Scientist: The target is a bacterial dUTP diphosphatase, an enzyme that hydrolyses dUTP. Its site combines a helical patch with neighbouring strands and loops, and the binder is a helical minibinder of 80 residues.

The target sequence is: MNDPIRITVEEPWLVPARQYPGDAGADLKAKEIAFIEPGECEVVGTGVAIAIPYGYAGLVFPRSGLATKEGLRLANCVGVIDHQYRDEIKVPLYNDSGQTRAVSRGERVAQLVILPIELPEFPVVDSLPPTDRGKGGFGSTGV

The starting binder is: GPPTRAERQGMTPAQRNAAYKAELTALAAEYKAKDDAAVERYHNSPLSLRDAAAQLDRDLDRIAAGLDRDSNKIMRKYSE

The two are predicted to dock like this:
Amino acid sequence: MNDPIRITVEEPWLVPARQYPGDAGADLKAKEIAFIEPGECEVVGTGVAIAIPYGYAGLVFPRSGLATKEGLRLANCVGVIDHQYRDEIKVPLYNDSGQTRAVSRGERVAQLVILPIELPEFPVVDSLPPTDRGKGGFGSTGV
Amino acid sequence: GPPTRAERQGMTPAQRNAAYKAELTALAAEYKAKDDAAVERYHNSPLSLRDAAAQLDRDLDRIAAGLDRDSNKIMRKYSE
């Protein structure tokens, strides 16, 4: 079982929720109405701040319905919420349609996924170790 | 109040855009008040927590549909 992750919310109805048990993504909701003009980006507040534990990241993914039906997408593609980030999670929505789009208060605008991450060092080397696919890889199956 | 058709037709493109944005701002304030009332009903609900939350979801969905209709009316009005 996963340990709980502490959040703060500006209102109780902004608590991230999974639509179905076992879903990876918890829905993030717009805390205020926004109108997004064609070709513009608006940073939408969710009213949520999260205490990501060390060794984990929060990933803020798009919802497909916004992209396919309304032409709204995340300007940053995927938001990354780091262990030390304590500010409100904000969702930058870009309007790729030809019309002004309304974002309603309480509308689900993104989804939050919590994943374990590795934090390796990146030592710089002169060359990488070879593999079976490396420099001998021209016809490695039949030369 | 919002400008009449004759007033809008007398505007520069910059003036029309400013009036359009002012109407959307006023609409957002109107719908924020409707959302706030729904949240207040949720806080004061005699229903179970689960049933109160479900009612709030329905209320916000209904209010959002109204916002969509009213914002589309403003957008069409300024397209004339």

How do they meet?

Colleague: Every structure and binding effect we discuss is computed, not measured. On the binder's second helix, Y20 hydrogen-bonds to target T100, L24 and A28 rest on target F35, D36 forms a salt bridge with target R105, and V39 lies against target W13. On its third helix, L56 meets target W13, L67 covers target I33, F35 and S104, and M75 touches target T100.

Scientist: With that design as the running best, what do the binder replacements L24V and D35E do?

Colleague: Predicted affinity is lower. Originally L24 leans on target F35 and D35 on target R105. Valine shortens one side chain and glutamate lengthens the other, which may spoil the fit, but the variant has no reliable placement to confirm that.

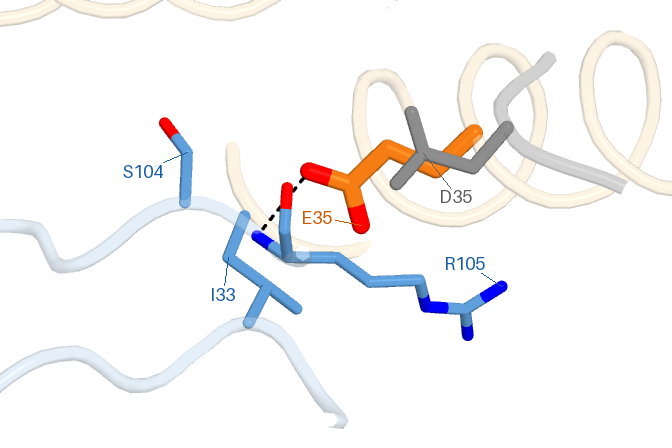
D35E near target I33, S104 and R105, with the old side chain gray, the new one orange and target residues blue. These views use one predicted model apiece and draw its polar contacts as dashes; some don't hold up in repeat predictions, and the text doesn't count them.

Scientist: What about Y20G, L24Y and L60Y?

Colleague: This variant scores below the start, and its pose is uncertain. Glycine cannot make the side-chain hydrogen bond to target T100, while the tyrosines add bulk where leucines meet target F35 and graze target W13. Their effects cannot be separated.

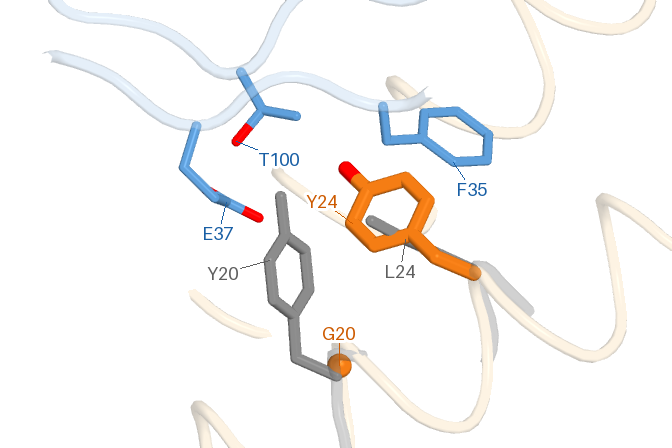
L24Y and Y20G, laid onto the earlier design's pose, with target F35, E37 and T100.

Scientist: And V39Q alone?

Colleague: It is predicted to be deleterious. Valine offers target W13 a compact nonpolar surface, and a longer, polar glutamine probably suits that ring less well. No dependable pose shows where it goes.

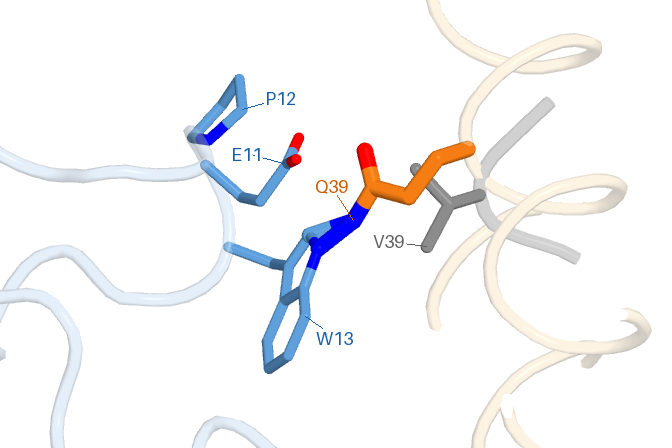
V39Q beside target E11, P12 and W13.

Scientist: How do A28L, K32L and D36E fare together?

Colleague: The predicted effect is negative, with no clear binding arrangement. Removing K32 should ease repulsion from target R105, but leucine at 28 may crowd target F35, and a longer acid at 36 may misalign the salt bridge to that arginine.

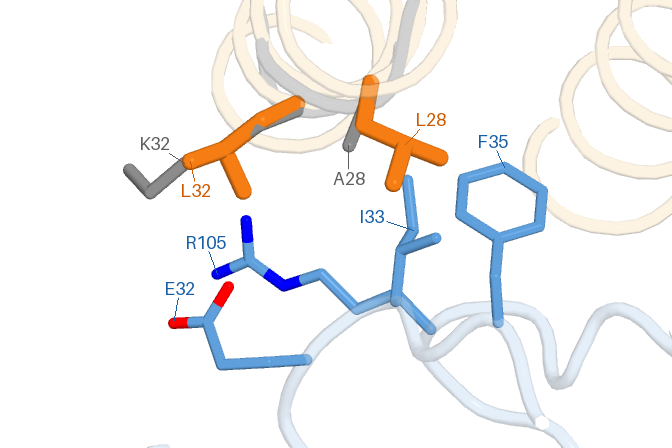
A28L and K32L, laid onto the earlier design's pose, with target E32, I33, F35 and R105.

Scientist: What happens with L24Q, D36N and H43R?

Colleague: Predicted affinity is lower than for the start. The leucine on target F35 turns polar, the partner of target R105 loses its charge, and arginine replaces a histidine that skims target E11 and P12. The new contacts are too uncertain to assign blame.

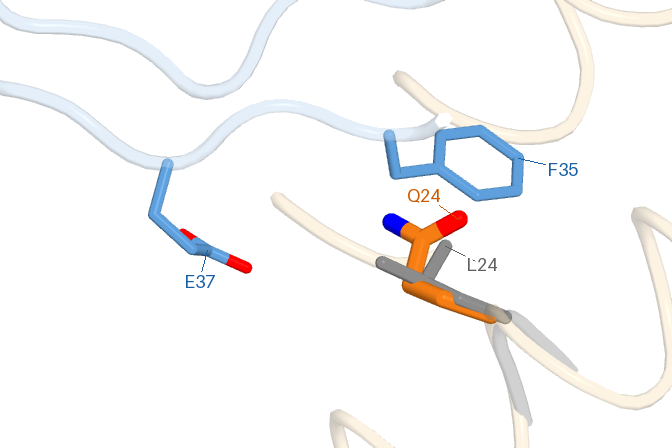
L24Q, laid onto the earlier design's pose, with target F35 and E37.

Scientist: What does Y20K do?

Colleague: It scores above the start and becomes the running best. Lysine keeps a hydrogen bond to target T100 and adds a salt bridge to target E37, against which binder K21 now settles too. Positive charge near that acidic loop residue plausibly explains the gain.

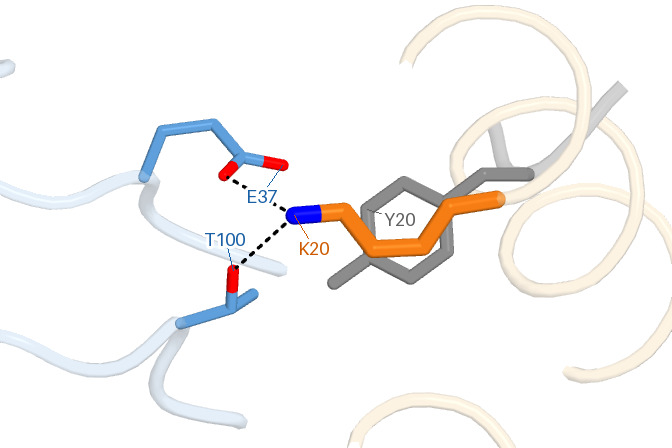
Y20K with target E37 and T100.

Scientist: From there, what about K21Y, D36Y and L60Y?

Colleague: Predicted affinity is far lower, and the binder cannot be placed reliably. Tyrosines displace the lysine by target E37, the aspartate paired with target R105 and the leucine now on target W13. Lost charges and added bulk could both contribute.

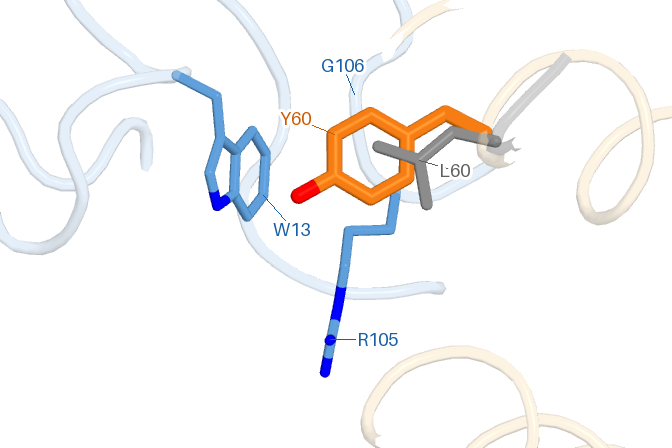
L60Y, laid onto the earlier design's pose, with target W13, R105 and G106.

Scientist: And D68E, on the third helix?

Colleague: It is predicted to be about neutral and is not kept. Aspartate only brushes target A102 and glutamate finds no lasting partner, so there seems little to gain or lose.

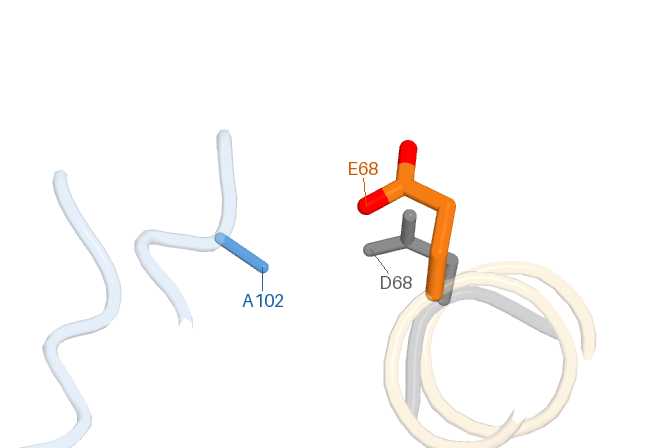
D68E near target A102.

Scientist: How does the pair A53I and M75N compare?

Colleague: Predicted affinity is higher, and both carry forward. Isoleucine reaches target P12 and W13, where alanine makes no steady contact. Asparagine trades methionine's packing on target T100 for a hydrogen bond to its backbone, and touches target Q99. Elsewhere, binder L24, Y42 and L67 gain contact with target T100, W13 and F35 respectively, while K20 and K21 let go of target E37. Either replacement could drive the gain.

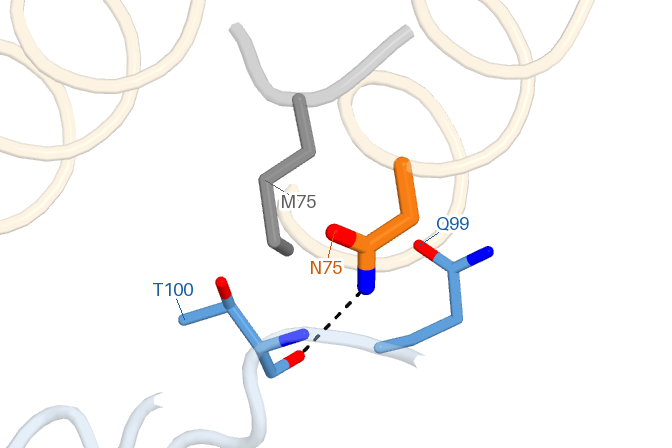
M75N with target Q99 and T100.

Scientist: What comes of K20Y, A64G and D68E?

Colleague: The predicted effect is positive, so all three enter the running best. K20 by now only grazes target Q99 and T100; tyrosine restores the hydrogen bond to the latter, and binder K21 forms a salt bridge with target E37. That may make a lysine at 20 unnecessary. Position 64 still brushes target S104 and position 68 remains an acid near target E70, so the contacts reveal little about their share.

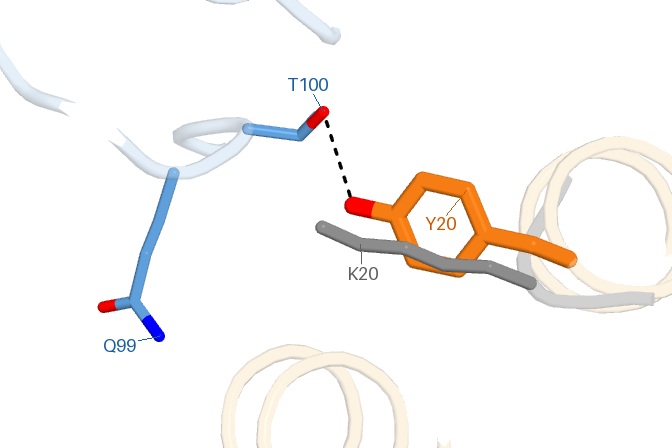
K20Y with target Q99 and T100.

Scientist: What about K21R with Y31N?

Colleague: The variant scores below the running best. Arginine preserves the salt bridge to target E37, and asparagine rests on target I33, which the tyrosine hardly reaches. These contacts don't explain the drop.

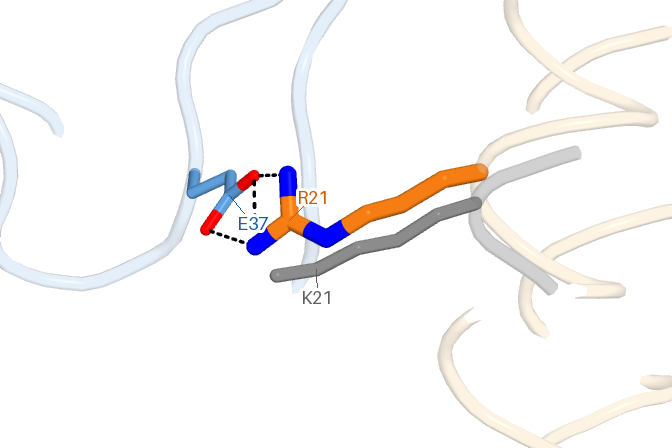
K21R beside target E37.

Scientist: And A28H by itself?

Colleague: It is predicted to be strongly deleterious. Alanine sits against target F35, whereas histidine contacts both that ring and target I33. More contact need not mean a better fit: I infer that a methyl group lets the helix approach closely, while a bulky, polar ring does not.

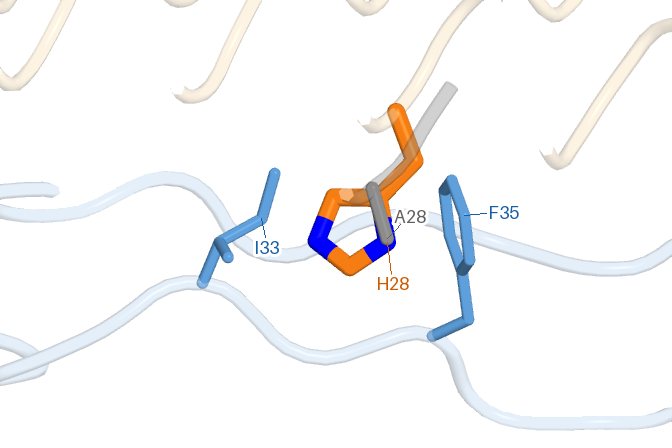
A28H with target I33 and F35.

Scientist: How does D57Y fare?

Colleague: Predicted affinity is lower. This third-helix aspartate forms a salt bridge with target K29. Tyrosine instead lies against target K29 and W13 and hydrogen-bonds to the tryptophan's backbone, which apparently fails to repay the lost charge pair.

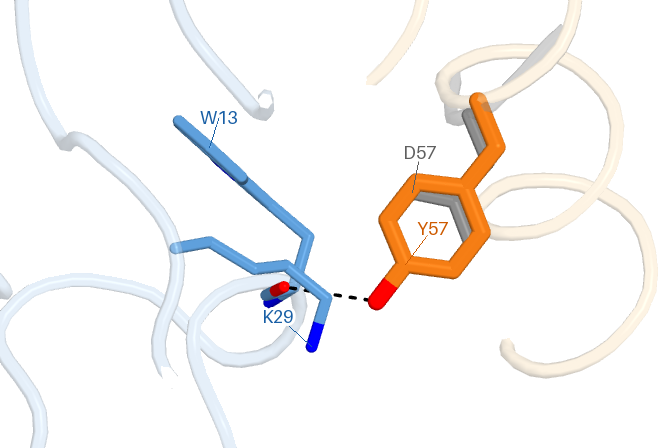
D57Y with target W13 and K29.

Scientist: What is the effect of G64D?

Colleague: That variant scores far below the running best. Glycine scarcely meets target S104, while aspartate presses against it and makes a hydrogen bond. However, the carboxylate also comes close to target E107. Repulsion, perhaps with crowding, probably outweighs the new bond.

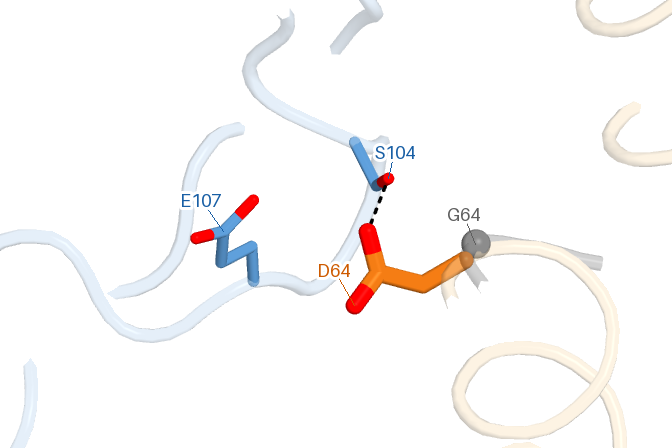
G64D with target S104 and E107.

Scientist: Suppose A28I, D36N and S71K come together?

Colleague: Their predicted effect is negative. Isoleucine still meets target F35, but asparagine reduces the salt bridge with target R105 to a hydrogen bond. Unlike the lightly touching serine, lysine lies along target R101 and A102 and bonds to the backbone of target T100, at the price of positive charge beside that arginine. Binder K32 gains contact with target I33, and K21 loses its bridge to target E37. Several causes are possible.

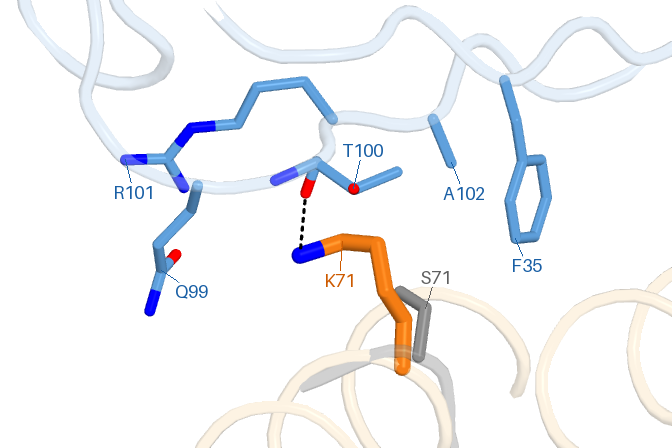
S71K among target F35, Q99, T100, R101 and A102.

Scientist: What about E68N?

Colleague: Predicted affinity is essentially unchanged, so E68 stays. Asparagine removes the like charge near target E70 and only skims it and target A102. Binder L49 gains contact with target P12 as L24 loses target F35, so small effects may cancel.

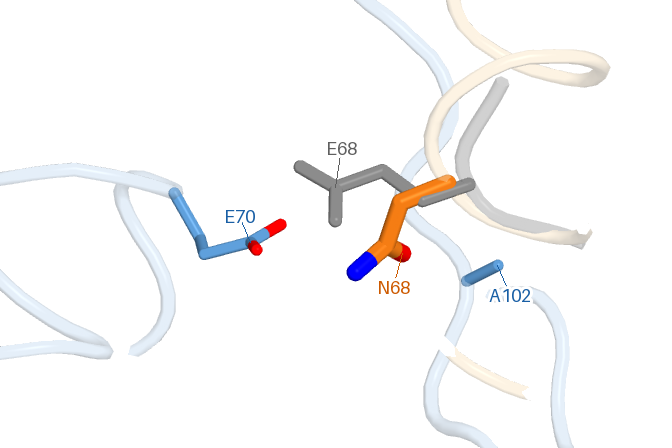
E68N near target E70 and A102.

Scientist: And K21Y, K32W and E68R?

Colleague: Together they are predicted to be deleterious. Arginine turns repulsion into salt bridges with target E70 and E107, and tryptophan rests on target I33 while removing a positive charge near target R105. Tyrosine, though, touches target E37 without the lysine's salt bridge. That loss may dominate, but no variant isolates it.

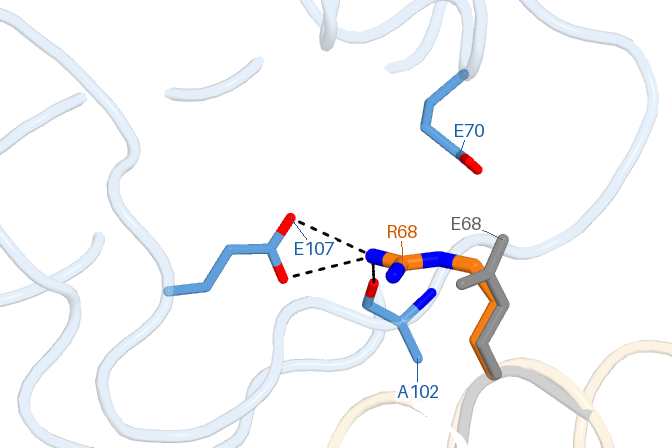
E68R with target E70, A102 and E107.

Scientist: How do L27V, H43R and I53W compare?

Colleague: They score below the running best. Valine keeps the contact with target F35, and arginine converts a hydrogen bond with target E11 into a salt bridge. Tryptophan holds target P12 but exchanges target W13 for V15. Binder Y42 also leaves target W13 and N75 loses packing on target Q99, although V39 gains that tryptophan and the G64 backbone bonds to target S104. The larger ring may unsettle the packing, but its role is unproven.

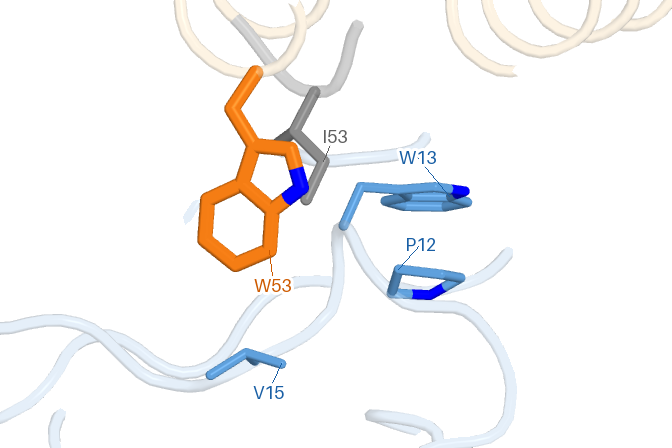
I53W with target P12, W13 and V15.

Scientist: What does S71L do?

Colleague: It is predicted to be beneficial and is kept. Serine makes only glancing contact with target F35 and A102, whereas leucine nestles against target R101 and A102. Binder S79 gains a hydrogen bond to target Q99, while L24 slips off target F35. Leucine probably fills the space that lysine also reaches, without bringing a like charge to the arginine.

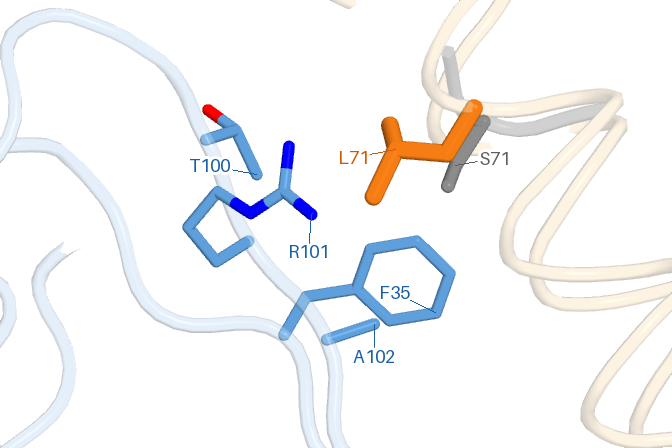
S71L among target F35, T100, R101 and A102.

Scientist: Which design ranks best overall?

Colleague: That one, with predicted affinity far higher than the start's and a confidently modelled interface. It differs from the start by A53I, A64G, D68E, S71L and M75N.

Its sequence is: GPPTRAERQGMTPAQRNAAYKAELTALAAEYKAKDDAAVERYHNSPLSLRDAIAQLDRDLDRIGAGLERDLNKINRKYSE

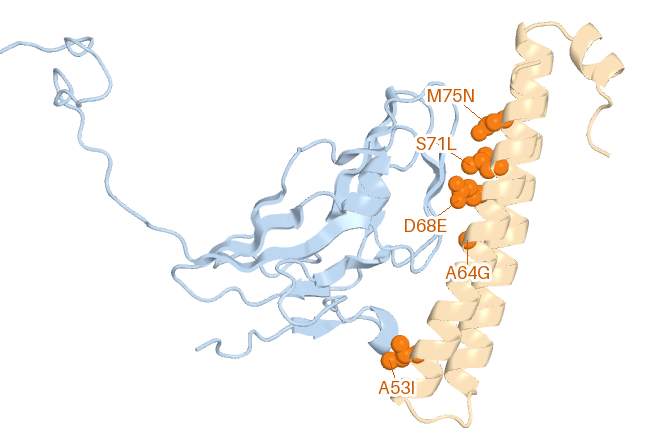
The whole final complex, with the target pale blue, the binder pale orange and side chains that differ from the start as orange spheres.

Scientist: So what does this target want from a binder?

Colleague: The predictions favor two nonpolar patches with polar contacts around them. Binder Y42, L49, I53, L56 and L60 cover the target's P12 and W13 patch. Binder L27, A28 and L67 gather on target F35, and L71 extends that surface over target R101 and A102, where an uncharged aliphatic side chain has support from a single replacement.

Around these patches, they favor acids at binder 36 and 57 facing target R105 and K29, and a lysine within reach of target E37. The evidence is more direct for 57, since 36 never changes alone. Binder Y20, N75 and S79 supply hydrogen bonds to the target's Q99 and T100 loop, and H43 supplies one to target E11. Position 68 tolerates aspartate, glutamate or asparagine.

The predictions argue against bulk at binder 28, most clearly histidine, and against glutamine at 39, an acid in place of the small residue at 64, and trading the salt bridge at 57 for aromatic packing. They favor matching size and charge to each spot over simply adding contacts.